# Side-chain swaps in an antibody Fv against a cyanobacterial metal-binding protein

The antibody Fv covered a surface of helices and loops, with a small contribution from a strand, on a metal-binding protein from Cyanophyceae.

Target sequence: MSKPVLFVCQSCNLSSQKDLEPPLGISLVNRLNEINSDKFVVQAIECLWMCERGCVVALCANNLPTYLFTDLPLHEIPEALVKFAELYLNSKGKFIPHSKLPQVLQSAHVARIPAIQAG

Starting heavy-chain and light-chain sequences: VH: QVQLVESGGGVVQPGRSLRLSCAASGFTFSSYDMHWVRQTTGKGLEWVAIIHAVGGLKYYADSVKGRLTISRDNSKNTLYLQMNSLRVEDTALYYCAREPEQKEDYDYGLDIWGQGTMVTVSS VL: DIQMTQSPSTLSASVGDRVTITCRASQSVSKVLAWYQQKPGKAPNLLIYKASTLHSGVPSRFSGSGSGTEFTLTISSLQPDDFATYYCQQLNYGFTFGQGTRVEIK

In silico complex, binder last:
């Protein structure tokens, strides 16, 4: 069983601060690597096509739904994503209500993309 | 048999503290999200707090943030509510309640409740 | 914060009546809604979860429906044991209860 992958958009900024250098996504990647969690593999990615909605991350695993978070505030996010990954794995693909998300993730825009059923 | 039993209620003056306990039996306590819910005749049921089984996350109603703290000791199968800086409006019957393991999407509710422990805050 | 509004607040009915209680959310809660029955001096009992699924041991005269912002609990033929207070609770955006509906004997 492979670990889930947390994709982090390294080029994304907040919609109100589109020009920040370095982009906030790079700071998020650095903070996630400092935590060195065993719950997911961090993978920086150039673009998730949500460039003005930073920070943007997607948590994916084989045969599980993908959770996309946009408009993430930076503070407490790395720790919250570790806790969310625990919930995600424990849910085994079942719906996680908004009320169960770590609090800083509750302020984000969330999309749940169903798993592709393998053929 | 699955059971929850609250204790620790009583009559206290405003500004004082109480610690409520909820003893769980008949199920694997560490696997379940647990809640505190309180009830008054005037406001009916009011959710107070949750503590997750996974990740240890804790959430509180706005009316109690900073004053009440939920915790659990899985080795003792016990849920706690530490109540500080108590106010008259905290007067209520306090229940602990269990949220079952998820079997399907959207499968949420409080399936097991204790009998409640009464907290009265008055001068 | 999501507000949950039940109607009616009090309902008088006779044994055998069909009873309908409505719960409205201030914004969509999807199907993440439960119904509880509470008798005087007792803790609430879960009746329905996922808006329409009967909890184990609940008589089939109870049914639930709805999604999003409007939900109903129906008792198809009221029995003496059903005189109680009923609460809805949404669990998607917080854990808010409705104010309750007391079902009384007419």
């Amino acid at each position: 069983m492979s670990k889930p992958v947390l994709f982090v958009c390294q080029s994304c900024n907040l919609s109100s601060q589109k020009d920040l250098e370095p982009p906030l996504g790079i700071s998020l990647v650095n903070r996630l690597n400092e935590i060195n969690s065993d719950k997911f593999v961090v993978q920086a990615i150039e673009c998730l096509w949500m460039c003005e909605r930073g920070c943007v991350v997607a948590l994916c695993a084989n045969n599980l739904p993908t959770y996309l978070f946009t408009d993430l505030p930076l503070h407490e996010i790395p720790e919250a994503l570790v806790k969310f990954a625990e919930l995600y794995l424990n849910s085994k693909g079942k719906f996680i209500p908004h009320s169960k998300l770590p609090q800083v993730l509750q302020s984000a825009h969330v999309a749940r993309i169903p798993a592709i059923q393998a053929g | 048999q699955v059971q929850l039993v609250e204790s620790g209620g009583g009559v206290v003056q405003p500004g004082r503290s109480l610690r409520l306990s909820c003893a769980a039996s008949g199920f694997t306590f560490s696997s379940y999200d647990m809640h505190w819910v309180r009830q008054t005749t005037g406001k009916g049921l009011e959710w107070v707090a949750i503590i997750h089984a996974v990740g240890g996350l804790k959430y509180y109603a706005d009316s109690v943030k900073g004053r009440l703290t939920i915790s659990r000791d899985n080795s003792k199968n016990t849920l706690y509510l530490q109540m500080n800086s108590l106010r008259v409006e905290d007067t209520a019957l306090y229940y602990c309640a269990r949220e079952p393991e998820q079997k399907e999407d959207y499968d949420y509710g409080l399936d097991i409740w204790g009998q409640g422990t009464m907290v009265t805050v008055s001068s | 914060d999501i507000q949950m509004t039940q109607s009616p607040s009090t309902l008088s009915a006779s044994v055998g009546d069909r009873v309908t209680i409505t719960c409205r959310a201030s914004q969509s809660v999807s199907k993440v809604l439960a119904w509880y029955q509470q008798k005087p001096g007792k803790a609430p009992n879960l009746l329905i979860y996922k808006a329409s699924t009967l909890h184990s041991g609940v008589p089939s005269r109870f049914s639930g429906s709805g999604s999003g912002t409007e939900f109903t609990l129906t008792i198809s033929s009221l029995q003496p044991d059903d005189f109680a207070t009923y609460y809805c609770q949404q669990l998607n955006y917080g854990f808010t209860f409705g104010q309750g509906t007391r079902v009384e004997i007419k």

Every structure and binding outcome described here was computed, not measured. Residues are numbered sequentially along each chain. Each variant was compared with the template, the best design up to that point, which was initially the starting Fv.

## 1. Light-chain Leu91

Leucine 91 in CDR-L3, whose backbone hydrogen-bonded to target Ser99, was changed to lysine. The swap was predicted to be damaging and was dropped. That bond survived and heavy-chain Tyr106 gained contacts with target Leu87 and Ser91, but heavy-chain Asp105 lost its hold on target Phe95. The added charge may have unsettled the neighbouring CDR-H3.

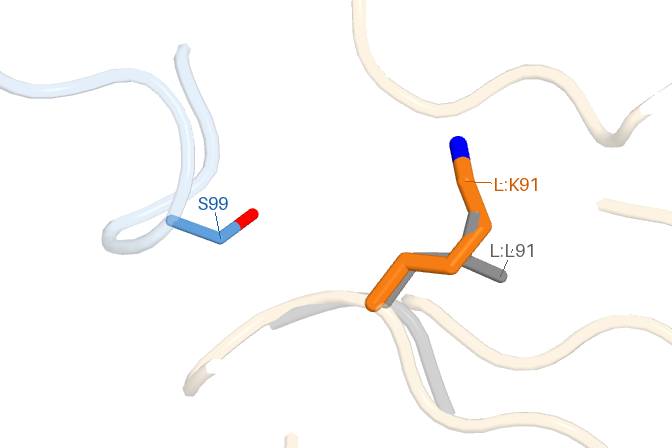
Light-chain leucine 91 (gray, old side chain) to lysine (orange, new side chain), with target Ser99 (blue). Only one of the repeated predictions is pictured each time, with dashes for its possible hydrogen bonds; the text counts only contacts that most of the models share.

## 2. Heavy-chain His52

In CDR-H2, histidine 52 lay against target Leu87 and Lys100 and was changed to leucine. This was expected to help, and the variant became the template. Leucine kept both partners, probably matching Leu87 and the hydrocarbon stem of Lys100 better than a polar ring had.

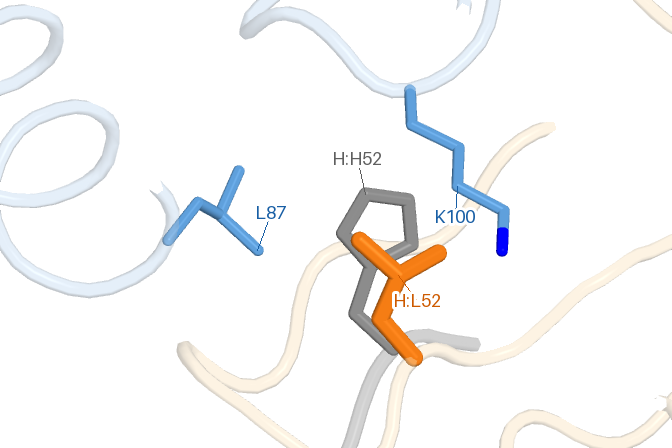
Heavy-chain histidine 52 to leucine, with target Leu87 and Lys100.

## 3. Heavy-chain Leu57

The next swap, leucine 57 to arginine, replaced a CDR-H2 side chain resting on target Lys83 and Pro102. The variant was far inferior by the score and was discarded. Its placement on the target was too uncertain to assign contacts, though a long cation would plausibly fit poorly beside Lys83.

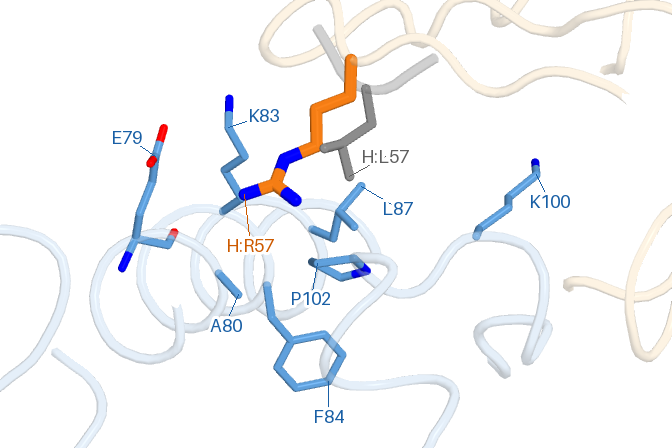
Heavy-chain leucine 57 to arginine, overlaid on the template's pose, with nearby target residues including Lys83, Leu87 and Pro102.

## 4. Heavy-chain Asp105

Aspartate 105 in CDR-H3, which touched target Phe95 and hydrogen-bonded to its backbone, was changed to proline. Binding was predicted to diminish, so aspartate stayed. Proline only grazed target Lys94. With neither a carboxylate nor an amide hydrogen, it probably could not replace the polar link.

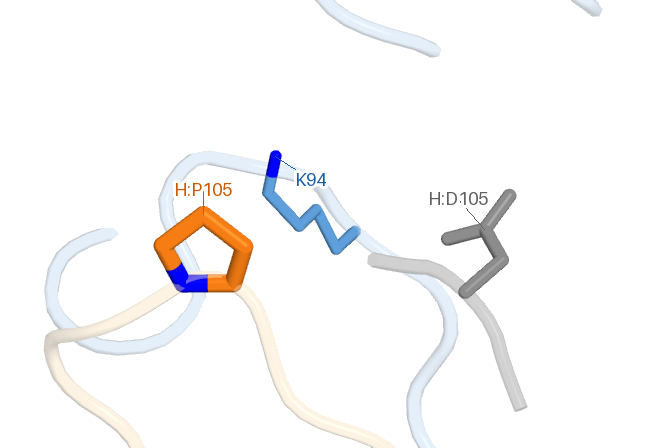
Heavy-chain aspartate 105 to proline, with the template overlaid on the variant's pose and target Lys94 shown.

## 5. Heavy-chain Gly56

Glycine 56 in CDR-H2 had no persistent target contact and was changed to aspartate. The swap was predicted to be advantageous and joined Leu52 in the template. Asp56 formed a salt bridge and a backbone hydrogen bond with target Lys83, while the backbone of heavy-chain Gly55 gained a bond to target Glu86. Complementary charge probably drew the loop against this helix.

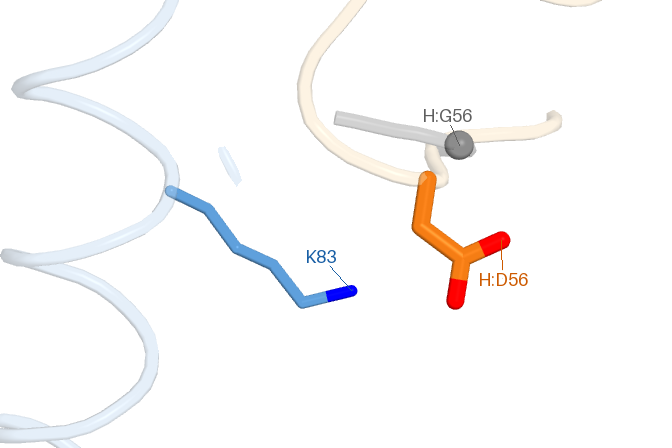
Heavy-chain glycine 56 to aspartate, with target Lys83.

## 6. Light-chain Val32

Changing valine 32 to glycine removed a CDR-L1 side chain that leaned on target Phe95. This was expected to hurt, and valine was retained. Glycine made no lasting contact, heavy-chain Tyr106 and Tyr108 lost interactions with Phe95, and heavy-chain Asp105 lost its salt bridge to target Arg112. Valine apparently helped seat the aromatic ring for CDR-H3.

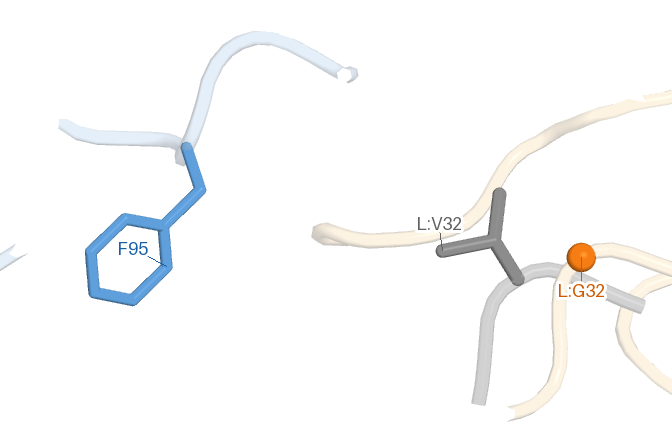
Light-chain valine 32 to glycine, with target Phe95.

## 7. Heavy-chain Gly55

Glycine 55 in CDR-H2, hydrogen-bonded through its backbone to target Lys83 and Glu86, was changed to aspartate. The swap was predicted to be severely damaging and was rejected. The carboxylate sat near Glu86, and the backbone bonds from heavy-chain positions 55 and 56 disappeared. Repulsion was the likely cause, perhaps compounded by the loss of glycine's flexibility.

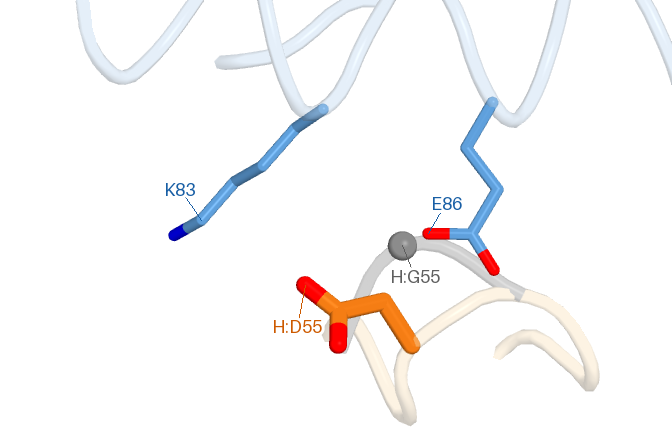
Heavy-chain glycine 55 to aspartate, with target Lys83 and Glu86.

## 8. Heavy-chain Tyr59

Tyrosine 59 in CDR-H2 lay against target Lys100 and hydrogen-bonded to the backbone of target Leu101; it was changed to lysine. By the score the variant was inferior, leaving the template unchanged. Lysine bonded to the backbones of target Ser99 and Leu101, but the packing on Lys100 was lost, as were backbone bonds from heavy-chain Gly55 and Asp56. Hydrogen bonding alone seemed unable to replace the ring.

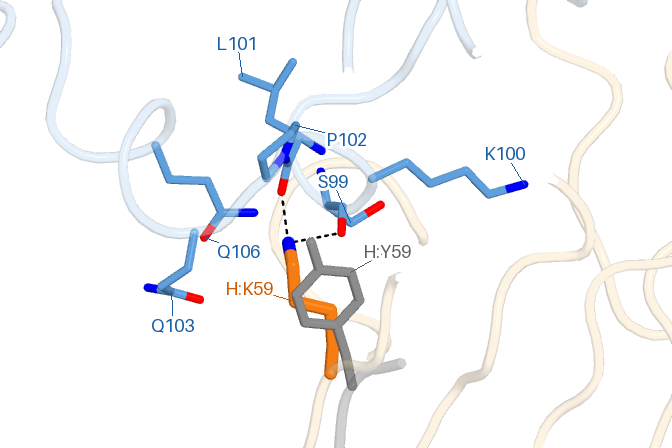
Heavy-chain tyrosine 59 to lysine, with target Ser99 to Gln103 and Gln106.

## 9. Heavy-chain Leu52

The template's leucine 52, in contact with target Leu87 and Lys100, was changed to glutamate. This was predicted to diminish binding sharply, and leucine was kept. Glutamate found no stable partner, the Fv shifted, and heavy-chain Val54 parted from target Leu87 and Asn90. Together with the histidine comparison, this suggested a preference for nonpolar packing here, despite the nearby lysine.

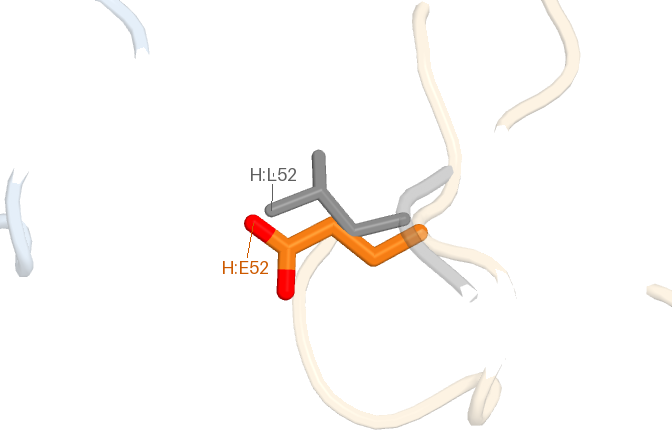
Heavy-chain leucine 52 to glutamate, with the template overlaid on the variant's pose and no target residue near enough to draw.

## 10. Heavy-chain Tyr59

Another swap of the ring that met target Lys100 and Leu101 was tyrosine 59 to aspartate. It was expected to hurt and was not adopted. Aspartate merely brushed target Gln103 and Gln106, and heavy-chain Gly55 and Asp56 again lost backbone bonds. The side chain was probably too short to reach tyrosine's partners.

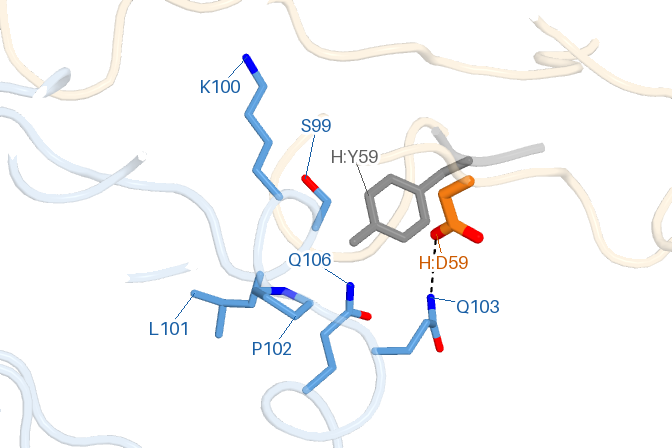
Heavy-chain tyrosine 59 to aspartate, with target Ser99 to Gln103 and Gln106.

## 11. Light-chain Tyr93

In CDR-L3, tyrosine 93 rested against target His98 and was changed to aspartate. The variant proved inferior by the score and was set aside. Aspartate scarcely reached His98 or target Ser99, and light-chain Asn92 lost a hydrogen bond to the His98 backbone. The broad aromatic face had probably supported this part of the interface.

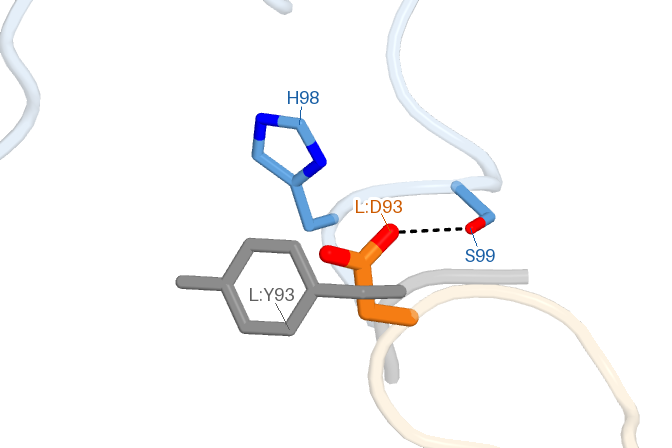
Light-chain tyrosine 93 to aspartate, with target His98 and Ser99.

## 12. Heavy-chain Pro100

Proline 100 in CDR-H3, which made no sustained target contact, was changed to isoleucine. The swap was predicted to boost binding and entered the template. Isoleucine did not engage the target either, so the contacts left the gain unexplained; an effect on loop shape was possible.

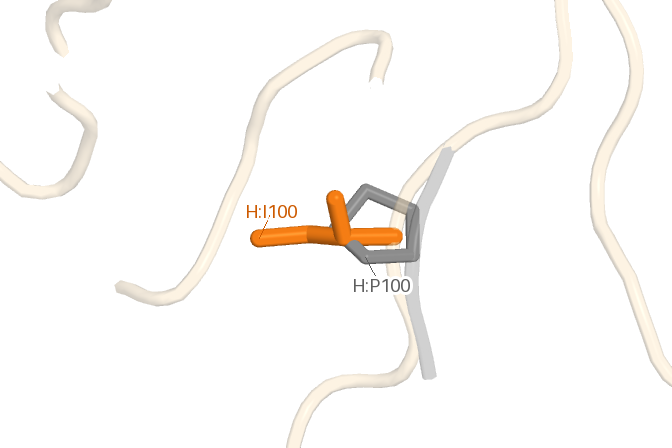
Heavy-chain proline 100 to isoleucine, with no target residue near enough to draw.

## 13. Heavy-chain Lys103

Lysine 103 in CDR-H3 only skimmed target Lys94 and was changed to glutamine. The swap was predicted to be tolerated, with essentially no change, and was not carried forward. Glutamine made the same marginal contact, suggesting that charge mattered little here.

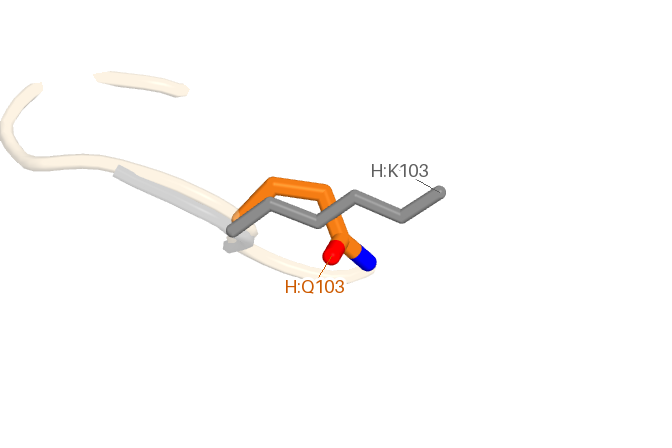
Heavy-chain lysine 103 to glutamine, with no target residue near enough to draw.

## 14. Heavy-chain Tyr59

Changing tyrosine 59 to valine put a small hydrophobe in place of the ring contacting target Lys100 and Leu101. This was predicted to be damaging, and tyrosine remained. Valine lay against target Gln103 instead, and the backbone bonds from heavy-chain Gly55 to target Glu86 and heavy-chain Asp56 to target Lys83 vanished. Lysine and aspartate had broken the same bonds, suggesting that tyrosine helped position CDR-H2.

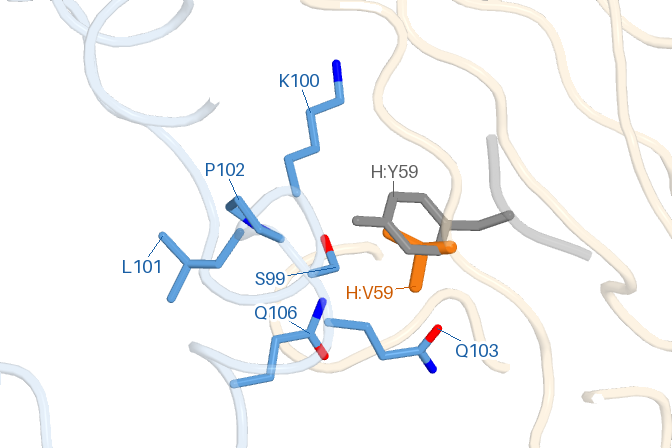
Heavy-chain tyrosine 59 to valine, with target Ser99 to Gln103 and Gln106.

## Final design and the target's preferences

The best design was variant 12, which combined three heavy-chain swaps: histidine 52 to leucine, glycine 56 to aspartate and proline 100 to isoleucine. It was far superior to the starting Fv by the score, and its interface was modelled with confidence.

Final sequences: VH: QVQLVESGGGVVQPGRSLRLSCAASGFTFSSYDMHWVRQTTGKGLEWVAIILAVGDLKYYADSVKGRLTISRDNSKNTLYLQMNSLRVEDTALYYCAREIEQKEDYDYGLDIWGQGTMVTVSS VL: DIQMTQSPSTLSASVGDRVTITCRASQSVSKVLAWYQQKPGKAPNLLIYKASTLHSGVPSRFSGSGSGTEFTLTISSLQPDDFATYYCQQLNYGFTFGQGTRVEIK

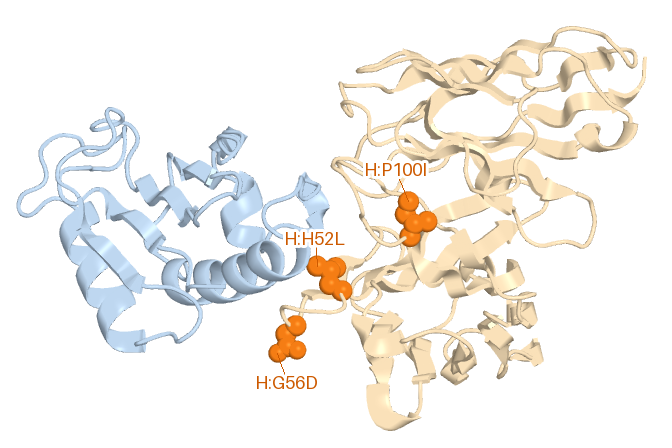
The final complex, with the target in pale blue, the Fv in pale orange and side chains differing from the start as orange spheres.

Along the helix bearing target Lys83, Glu86 and Leu87, the predictions favored nonpolar heavy-chain Leu52 and Leu57, with glycine at 55 and aspartate at 56. The final model kept Asp56's backbone bond to Lys83, though not its salt bridge. Target Lys100 was held by heavy-chain Tyr59 and by salt bridges from heavy-chain Asp33 and Glu99, two acids that were never varied.

Around target Phe95 and His98, the predictions favored hydrophobic light-chain Val32, aromatic light-chain Tyr93 and hydrogen-bonding heavy-chain Asp105. Heavy-chain Ile100 was preferred without evident contact.

The swaps most strongly disfavored put charge in unsuitable parts of CDR-H2: an acid at 52 or 55, or arginine at 57. The predictions also argued against lysine at light-chain 91, proline at heavy-chain 105, and removing the valine and tyrosines that lay against the target's loop.